The starting design is a 90-residue minibinder against a BolA family transcriptional regulator from Betaproteobacteria.

Target sequence: MRKLAVGSELEARLSANFPGAQIDLIDESHLHAGHAGAKAGGAHFRLRIVHSSFAGLSRVARHRLVYDAVSDWMPQRIHALSVQALSPEE

Starting design: MSEEEREREIRRRLAPKLEAVAERLAELTPDPEPAPEERARILARLRADIEAVVAADGAPAGFILARVDEIIASPGPLDEIMYLILQLGR

Predicted complex (target, then binder):
């Protein structure tokens, strides 16, 4: 049985929660190796996600939707997640 | 009333005010990953605004401020910090 990397599982989870989204995900864990979070082994990601569900929502509301989709993985598997959430018309 | 029930009631009562603080700061801070000095100023303002919300409520809510101090110490982007603050009201 092949074990998927955290980034691949994260992308799959986001695709399931935001069907049809454009997802660009970058693993930035190497930039945080000296922090307490890196000591705990959690990953750091940068996410750009485009989806129609973000239309008309404030930045806080858009980010709430994204973080809610992955909150059960925080902080153990995902130590930090930088989000840019856009609607298709942006 | 148990301590857990009292704390849940305080969180529920403060939730909309914590959301208002987060929304206002997000409007004032379009860059969720500012330079370290600017980040520190923004987090200090967030802490002060939440302290004012707690003080105006009047109930003993030191547990909220203690949790806020832990959240603010997180290395994640400001939007993740604001999301974690919102979770205090749930």
């Amino acid at each position: 049985m092949r074990k998927l990397a955290v980034g691949s599982e994260l992308e799959a989870r986001l695709s399931a929660n935001f069907p049809g989204a454009q997802i660009d995900l970058i693993d930035e864990s190497h930039l945080h190796a000296g922090h307490a979070g890196a000591k705990a082994g959690g990953a750091h990601f940068r996410l750009r996600i485009v989806h129609s569900s973000f239309a008309g929502l404030s930045r806080v509301a858009r980010h709430r939707l994204v973080y809610d989709a992955v909150s059960d993985w925080m902080p153990q598997r995902i130590h930090a997640l930088s989000v840019q959430a856009l609607s298709p018309e942006e | 009333m148990s301590e857990e029930e009292r704390e849940r009631e305080i969180r529920r009562r403060l939730a909309p005010k914590l959301e208002a603080v987060a929304e206002r700061l997000a409007e004032l801070t379009p860059d969720p990953e500012p330079a370290p000095e600017e980040r520190a100023r923004i987090l200090a303002r967030l802490r002060a605004d939440i302290e004012a919300v707690v003080a105006a409520d009047g109930a003993p809510a030191g547990f909220i401020l203690a949790r806020v101090d832990e959240i603010i110490a997180s290395p994640g982007p400001l939007d993740e910090i604001m999301y974690l603050i919102l979770q205090l009201g749930r």

The binder sits against the target helix that includes Arg59 through Ser71 and the strands beside it. From binder helix 1, Glu19, Glu23 and Ala26 meet the target's Ser58, Arg59, Val60 and Arg64. The following loop also touches target Arg59, then reaches target Arg46 and Ser82. From binder helix 4, Asp79, Glu80 and Tyr83 lie along the target helix, with binder Pro77 against a strand and binder Arg90 paired with target Asp68.

All structures and outcomes here are computed, not measured, so real binding may differ. Each design makes one change to the parent, the best design up to that point.

## Design 1: E33W

Binder Glu33, in the loop after helix 1, forms a salt bridge with target Arg46 and a hydrogen bond with target Ser82. With tryptophan here, the design comes out behind in the prediction. Trp33 rests against target His32 and makes neither polar contact, while binder Asp79 loses its hydrogen bond to target His63. A little new packing elsewhere apparently cannot replace the charge pair.

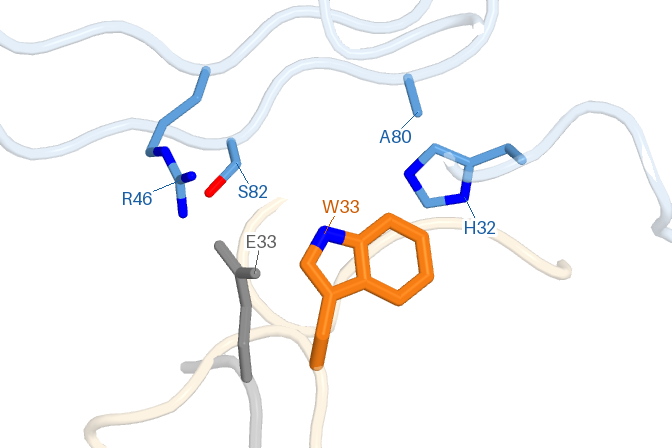
E33W beside target His32, Arg46, Ala80 and Ser82, with the old side chain in gray, the new one in orange and target residues in blue. In every panel, a dashed line is a polar contact in that particular model; only those that persist from model to model count as bonds in the text.

## Design 2: E19Q

In helix 1, binder Glu19 makes a salt bridge with target Arg64. Replacing the acid with its amide is predicted to strengthen binding, and this design becomes the parent. Gln19 hydrogen-bonds to the same arginine, and binder Ala22 now settles against target Val60. A neutral partner seems sufficient for Arg64, and the added packing may account for the gain.

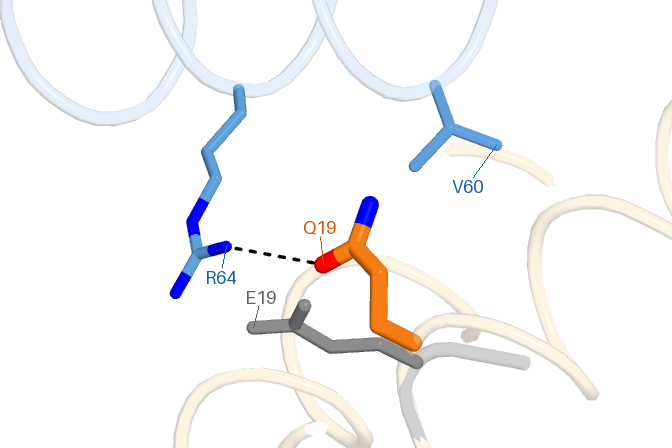
E19Q with target Val60 and Arg64.

## Design 3: T29H

Binder Thr29, just past helix 1, has a backbone hydrogen bond to target Arg59. Histidine leaves the prediction about level, so the parent stays. His29 makes the same bond, as is reasonable for a contact that uses the binder's main chain.

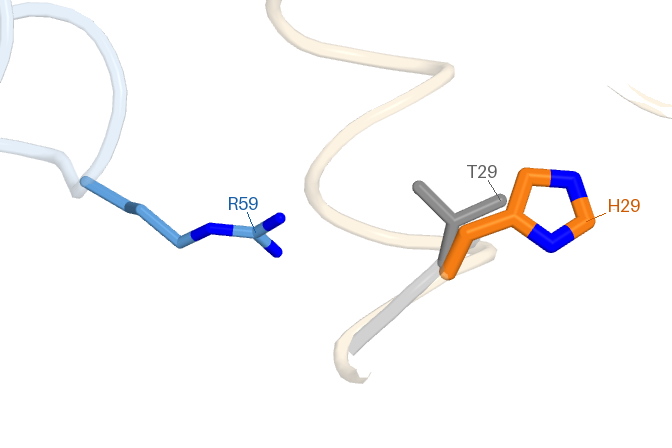
T29H with target Arg59.

## Design 4: D79W

Binder Asp79, in helix 4, pairs with the charge of target Arg59 and both touches and hydrogen-bonds to target His63. The tryptophan version is expected to be a weaker binder. Trp79 lies against both residues without the polar bonds. Contacts around helix 1 shift too, and binder Glu23 lets go of target Ser58. A large ring is probably a poor substitute for a compact acid beside these polar side chains.

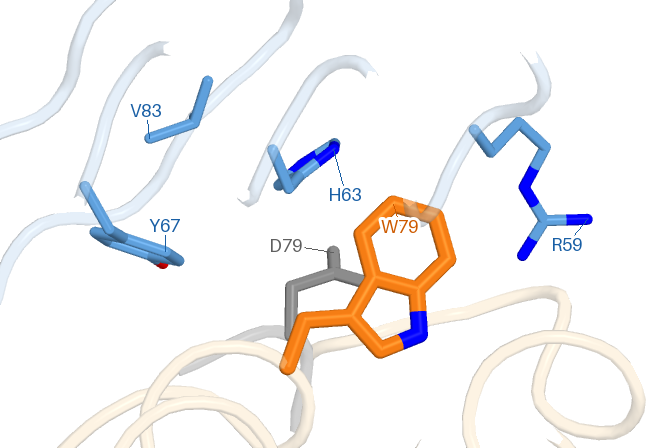
D79W with target Arg59, His63, Tyr67 and Val83.

## Design 5: S74Q

Binder Ser74 lies in the loop before helix 4 and has no lasting contact with the target. Glutamine here comes out ahead in the prediction, and the change is carried forward alongside E19Q. Gln74 makes no lasting contact either, so the interface does not explain the gain.

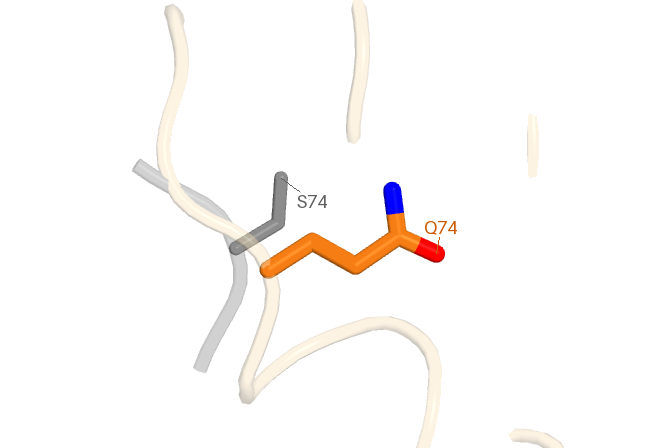
S74Q, with no target residue near enough to be drawn.

## Design 6: D79K

This change puts a positive charge in place of binder Asp79, the partner of target Arg59 and His63. The result is a large predicted loss, and the binder can no longer be placed reliably on the target. Lysine would remove the salt bridge and face Arg59 with a like charge, which may be why it fares worse than neutral tryptophan.

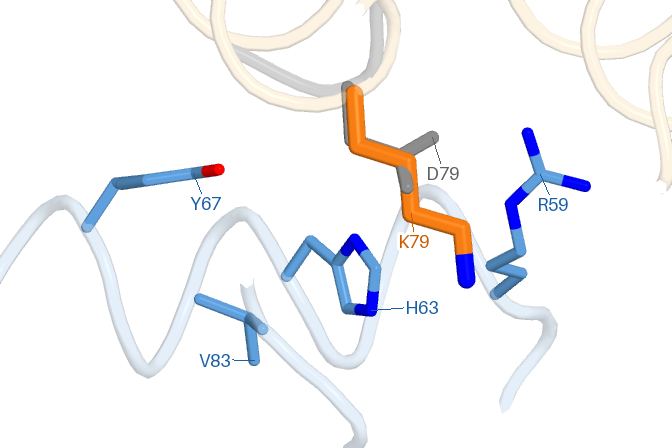
D79K laid onto the parent's pose, with target Arg59, His63, Tyr67 and Val83.

## Design 7: E23W

From helix 1, binder Glu23 hydrogen-bonds to target Ser58 and leans on target Val60. Tryptophan is computed to be strongly unfavorable. The binder adopts a different pose, in which Trp23 touches target Val60, His63, Arg64 and Tyr67. The ring probably suits the original site poorly, and its broad contact in the new arrangement does not make up for that.

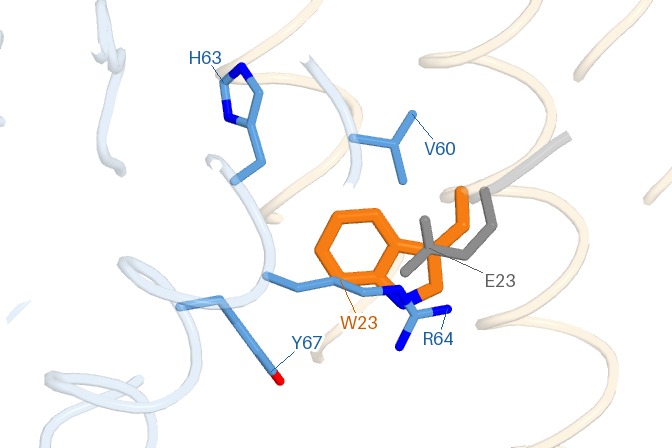
E23W with the old binder laid onto the new pose, showing target Val60, His63, Arg64 and Tyr67.

## Design 8: A26E

Binder Ala26, late in helix 1, meets target Arg59 through a backbone hydrogen bond. With glutamate, the design falls far behind in the prediction, and no dependable binding arrangement emerges. An acid might seem a good match for the arginine, but the backbone comes so close here that a longer side chain may lack room.

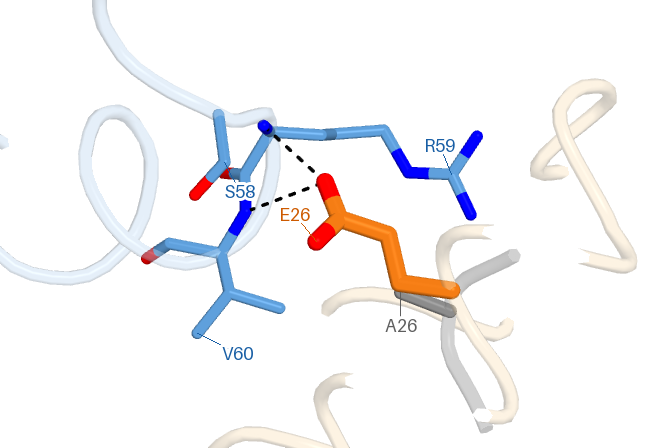
A26E with target Ser58, Arg59 and Val60.

## Design 9: M82F

Binder Met82, in helix 4, only grazes target Arg59. Phenylalanine is computed to be about neutral and is not kept. Phe82 is just as marginal a contact. Binder Leu86 gains a contact with target Val60 as binder Ala22 loses one, and binder Glu80 drops its backbone hydrogen bond with target Tyr67. Position 82 seems peripheral enough to accept either hydrophobic residue.

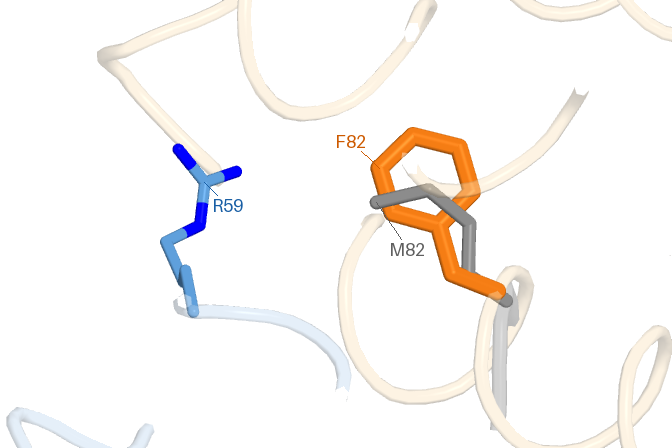
M82F with target Arg59.

## Design 10: E23F

Phenylalanine replaces binder Glu23, which contacts target Ser58 and Val60. This is predicted to weaken binding sharply, and the placement of the binder becomes uncertain. Together with E23W, it suggests that the site needs a flexible polar side chain able to bond to Ser58, and tolerates bulky rings badly.

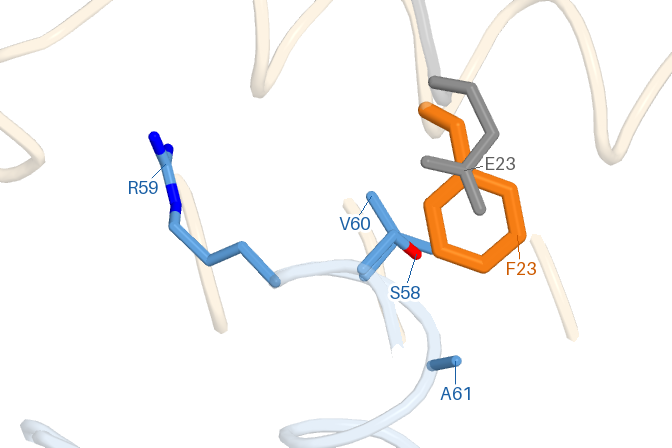
E23F laid onto the parent's pose, with target Ser58, Arg59, Val60 and Ala61.

## Design 11: E80D

Binder Glu80, in helix 4, lies against target Tyr67 and Met74. It has a backbone hydrogen bond with Tyr67 and also bonds to the main chain of target Leu81. Shortening it to aspartate gives a predicted loss. Asp80 still touches Tyr67 and hydrogen-bonds to it and to target His63, but no longer reaches Met74 or Leu81. Binder Asp79 also loses its own bond to His63. Since the charge is unchanged, length is the likely issue.

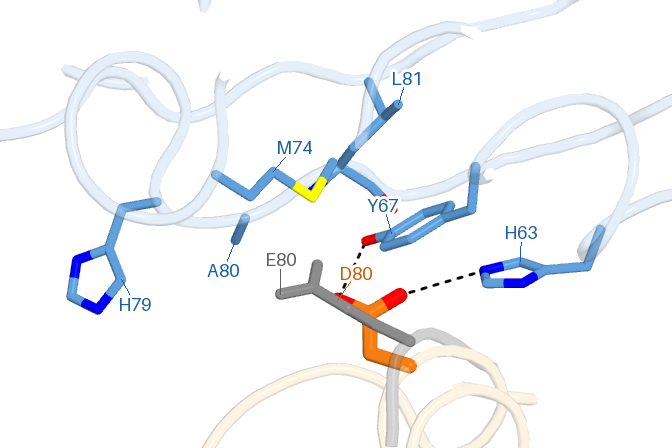
E80D with target His63, Tyr67, Met74, His79, Ala80 and Leu81.

## Design 12: E33R

Arginine reverses the charge of binder Glu33, the partner of target Arg46 and Ser82. The design is expected to be a much weaker binder. Arg33 keeps a hydrogen bond to Ser82, but the salt bridge is gone, as is the contact between binder Ala22 and target Val60. Repulsion from Arg46 probably adds to the cost of the lost pair.

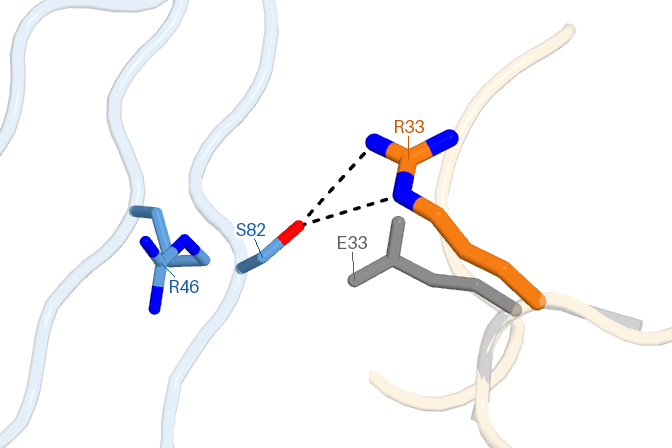
E33R with target Arg46 and Ser82.

## Design 13: T29P

Proline takes the place of binder Thr29, whose backbone bonds to target Arg59. The change is computed to be highly unfavorable, leaving no trustworthy model of the complex. Histidine was tolerated, so the threonine side chain itself seems dispensable. Proline restricts the main chain and lacks an amide hydrogen, which may distort the loop where it meets Arg59.

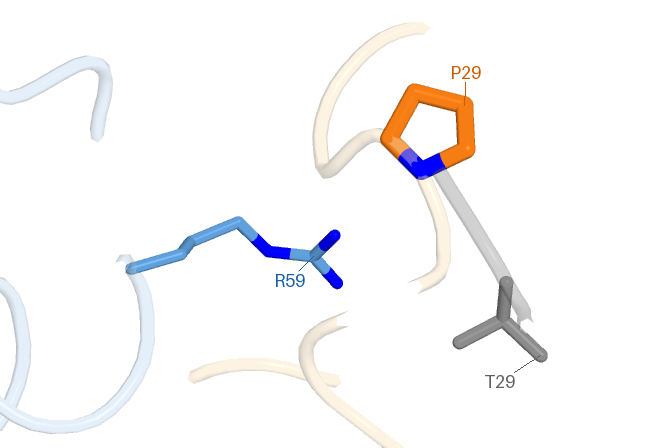
T29P laid onto the parent's pose, with target Arg59.

## Design 14: A26M

Binder Ala26, with its backbone bond to target Arg59, becomes methionine. A large predicted loss follows. Met26 keeps the bond and presses against target Arg59 and Val60, but binder Ala22 leaves Val60 and, among other shifts, binder Glu33 comes near the like charge of target Glu28. With both an acidic and a hydrophobic replacement faring badly, size is the likeliest common cause.

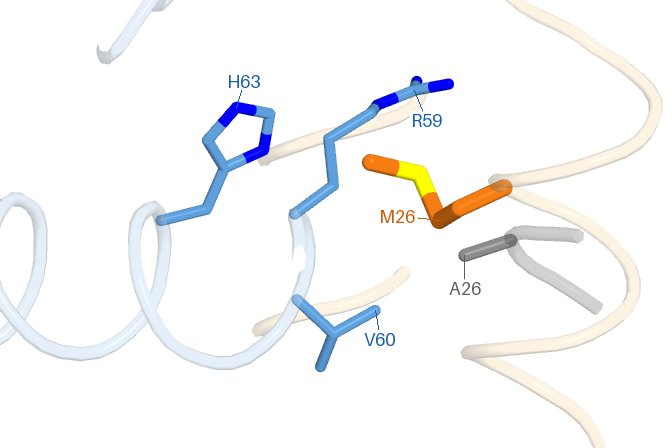
A26M with target Arg59, Val60 and His63.

## Design 15: G76D

Binder Gly76, in the loop before helix 4, has no persistent target contact. Aspartate puts the design far behind in the prediction, with no clear placement on the target. Lost contacts cannot explain this. Glycine may allow a backbone shape that aspartate disfavors, or the new side chain may crowd the nearby target strand.

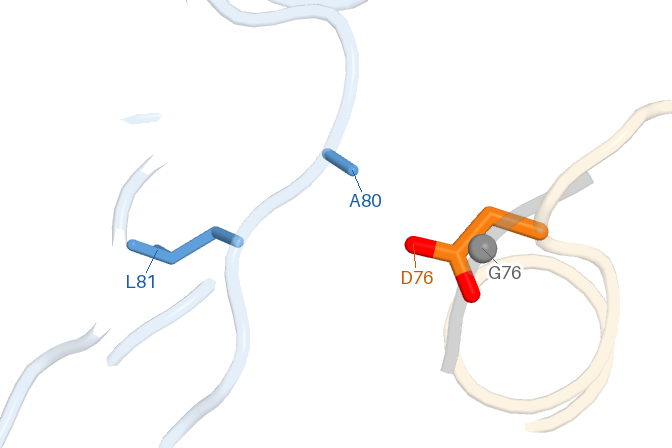
G76D laid onto the parent's pose, with target Ala80 and Leu81.

## Design 16: E33N

Binder Glu33, which bonds to target Arg46 and Ser82, becomes the shorter, neutral asparagine. This is predicted to weaken binding. Asn33 retains the hydrogen bond to Ser82 and loses only the salt bridge. All the replacements at this position give up that pair, and the positive one fares worst, which points to charge as the requirement.

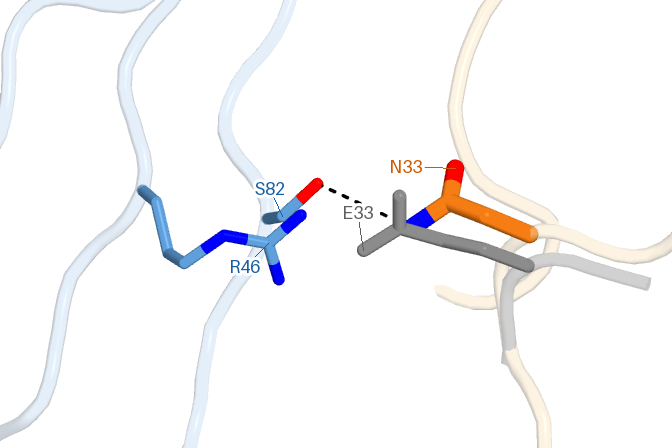
E33N with target Arg46 and Ser82.

## Design 17: E80Q

Glutamine replaces binder Glu80, which touches target Tyr67 and Met74 and bonds to the backbone of target Leu81. The change is computed to be favorable and joins E19Q and S74Q in the parent. Gln80 keeps those contacts and adds a hydrogen bond to the backbone of target His79. Unlike aspartate it preserves the reach, and its amide can donate as well as accept hydrogen bonds, which probably suits this stretch of main chain.

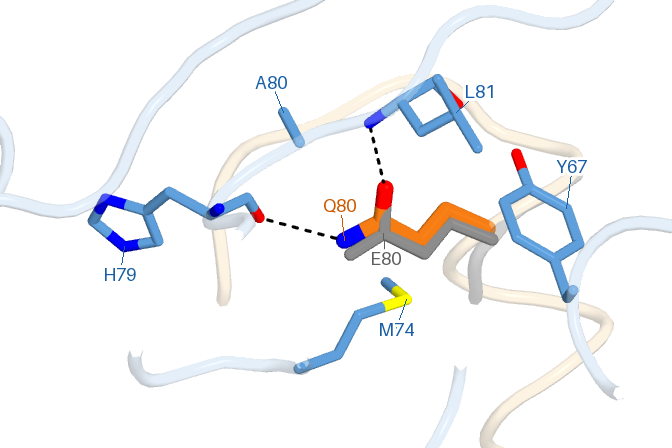
E80Q with target Tyr67, Met74, His79, Ala80 and Leu81.

## Design 18: A22G

Binder Ala22, in helix 1, rests its methyl group on target Val60. The glycine design comes out behind in the prediction and is not kept. Gly22 hardly reaches Val60, although binder Pro77 gains a contact with target Leu81. The loss probably reflects the missing hydrophobic contact, and perhaps glycine's low helix propensity.

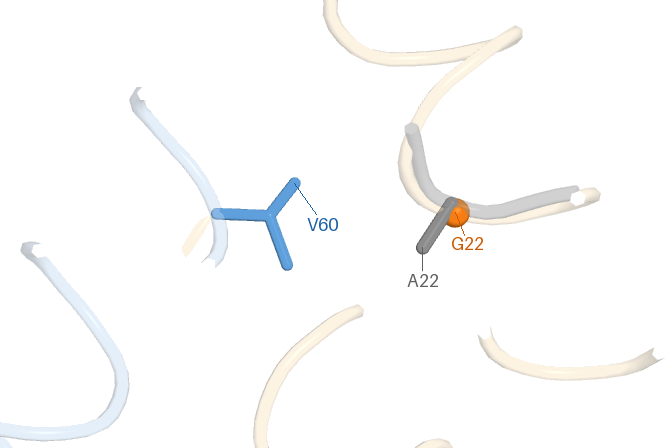
A22G with target Val60.

## The resulting design

The best overall is design 17, which carries E19Q, S74Q and E80Q. It comes out far ahead of the start in the prediction, and its interface is modelled with confidence.

Final sequence: MSEEEREREIRRRLAPKLQAVAERLAELTPDPEPAPEERARILARLRADIEAVVAADGAPAGFILARVDEIIAQPGPLDQIMYLILQLGR

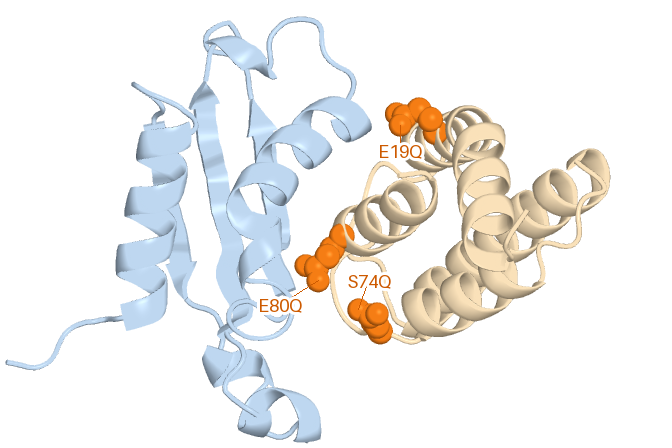
The whole final complex, with the target in pale blue, the binder in pale orange and side chains that differ from the start as orange spheres.

## What this target wants

The predictions favor keeping acids at binder positions 33 and 79, opposite target Arg46 and Arg59. Neutral replacements come out behind at both, and positive ones far behind. Charge is not needed everywhere, however. Glutamine is preferred to glutamate at binder position 19, facing target Arg64, and at position 80, where a long amide reaches the backbone of target His79 and Leu81 and the shorter aspartate falls short.

Around target Ser58, Arg59 and Val60, the predictions favor a close fit, with alanine at binder positions 22 and 26 and glutamate at 23. They argue against glycine at 22, aromatic rings at 23 and long side chains at 26, even when these add contacts. In the binder's loops, they favor avoiding proline at 29, keeping glycine at 76 and using glutamine at 74, the last for no evident reason. Histidine at 29 and phenylalanine at 82 are tolerated.

Binder Tyr83 lies along target Arg64, Tyr67, Asp68 and Ser71, binder Pro77 touches target Ser82, and binder Arg90 pairs with target Asp68 while sitting near the like charge of target Arg64. These complete the modelled interface, but none was varied, so their preferences are untested.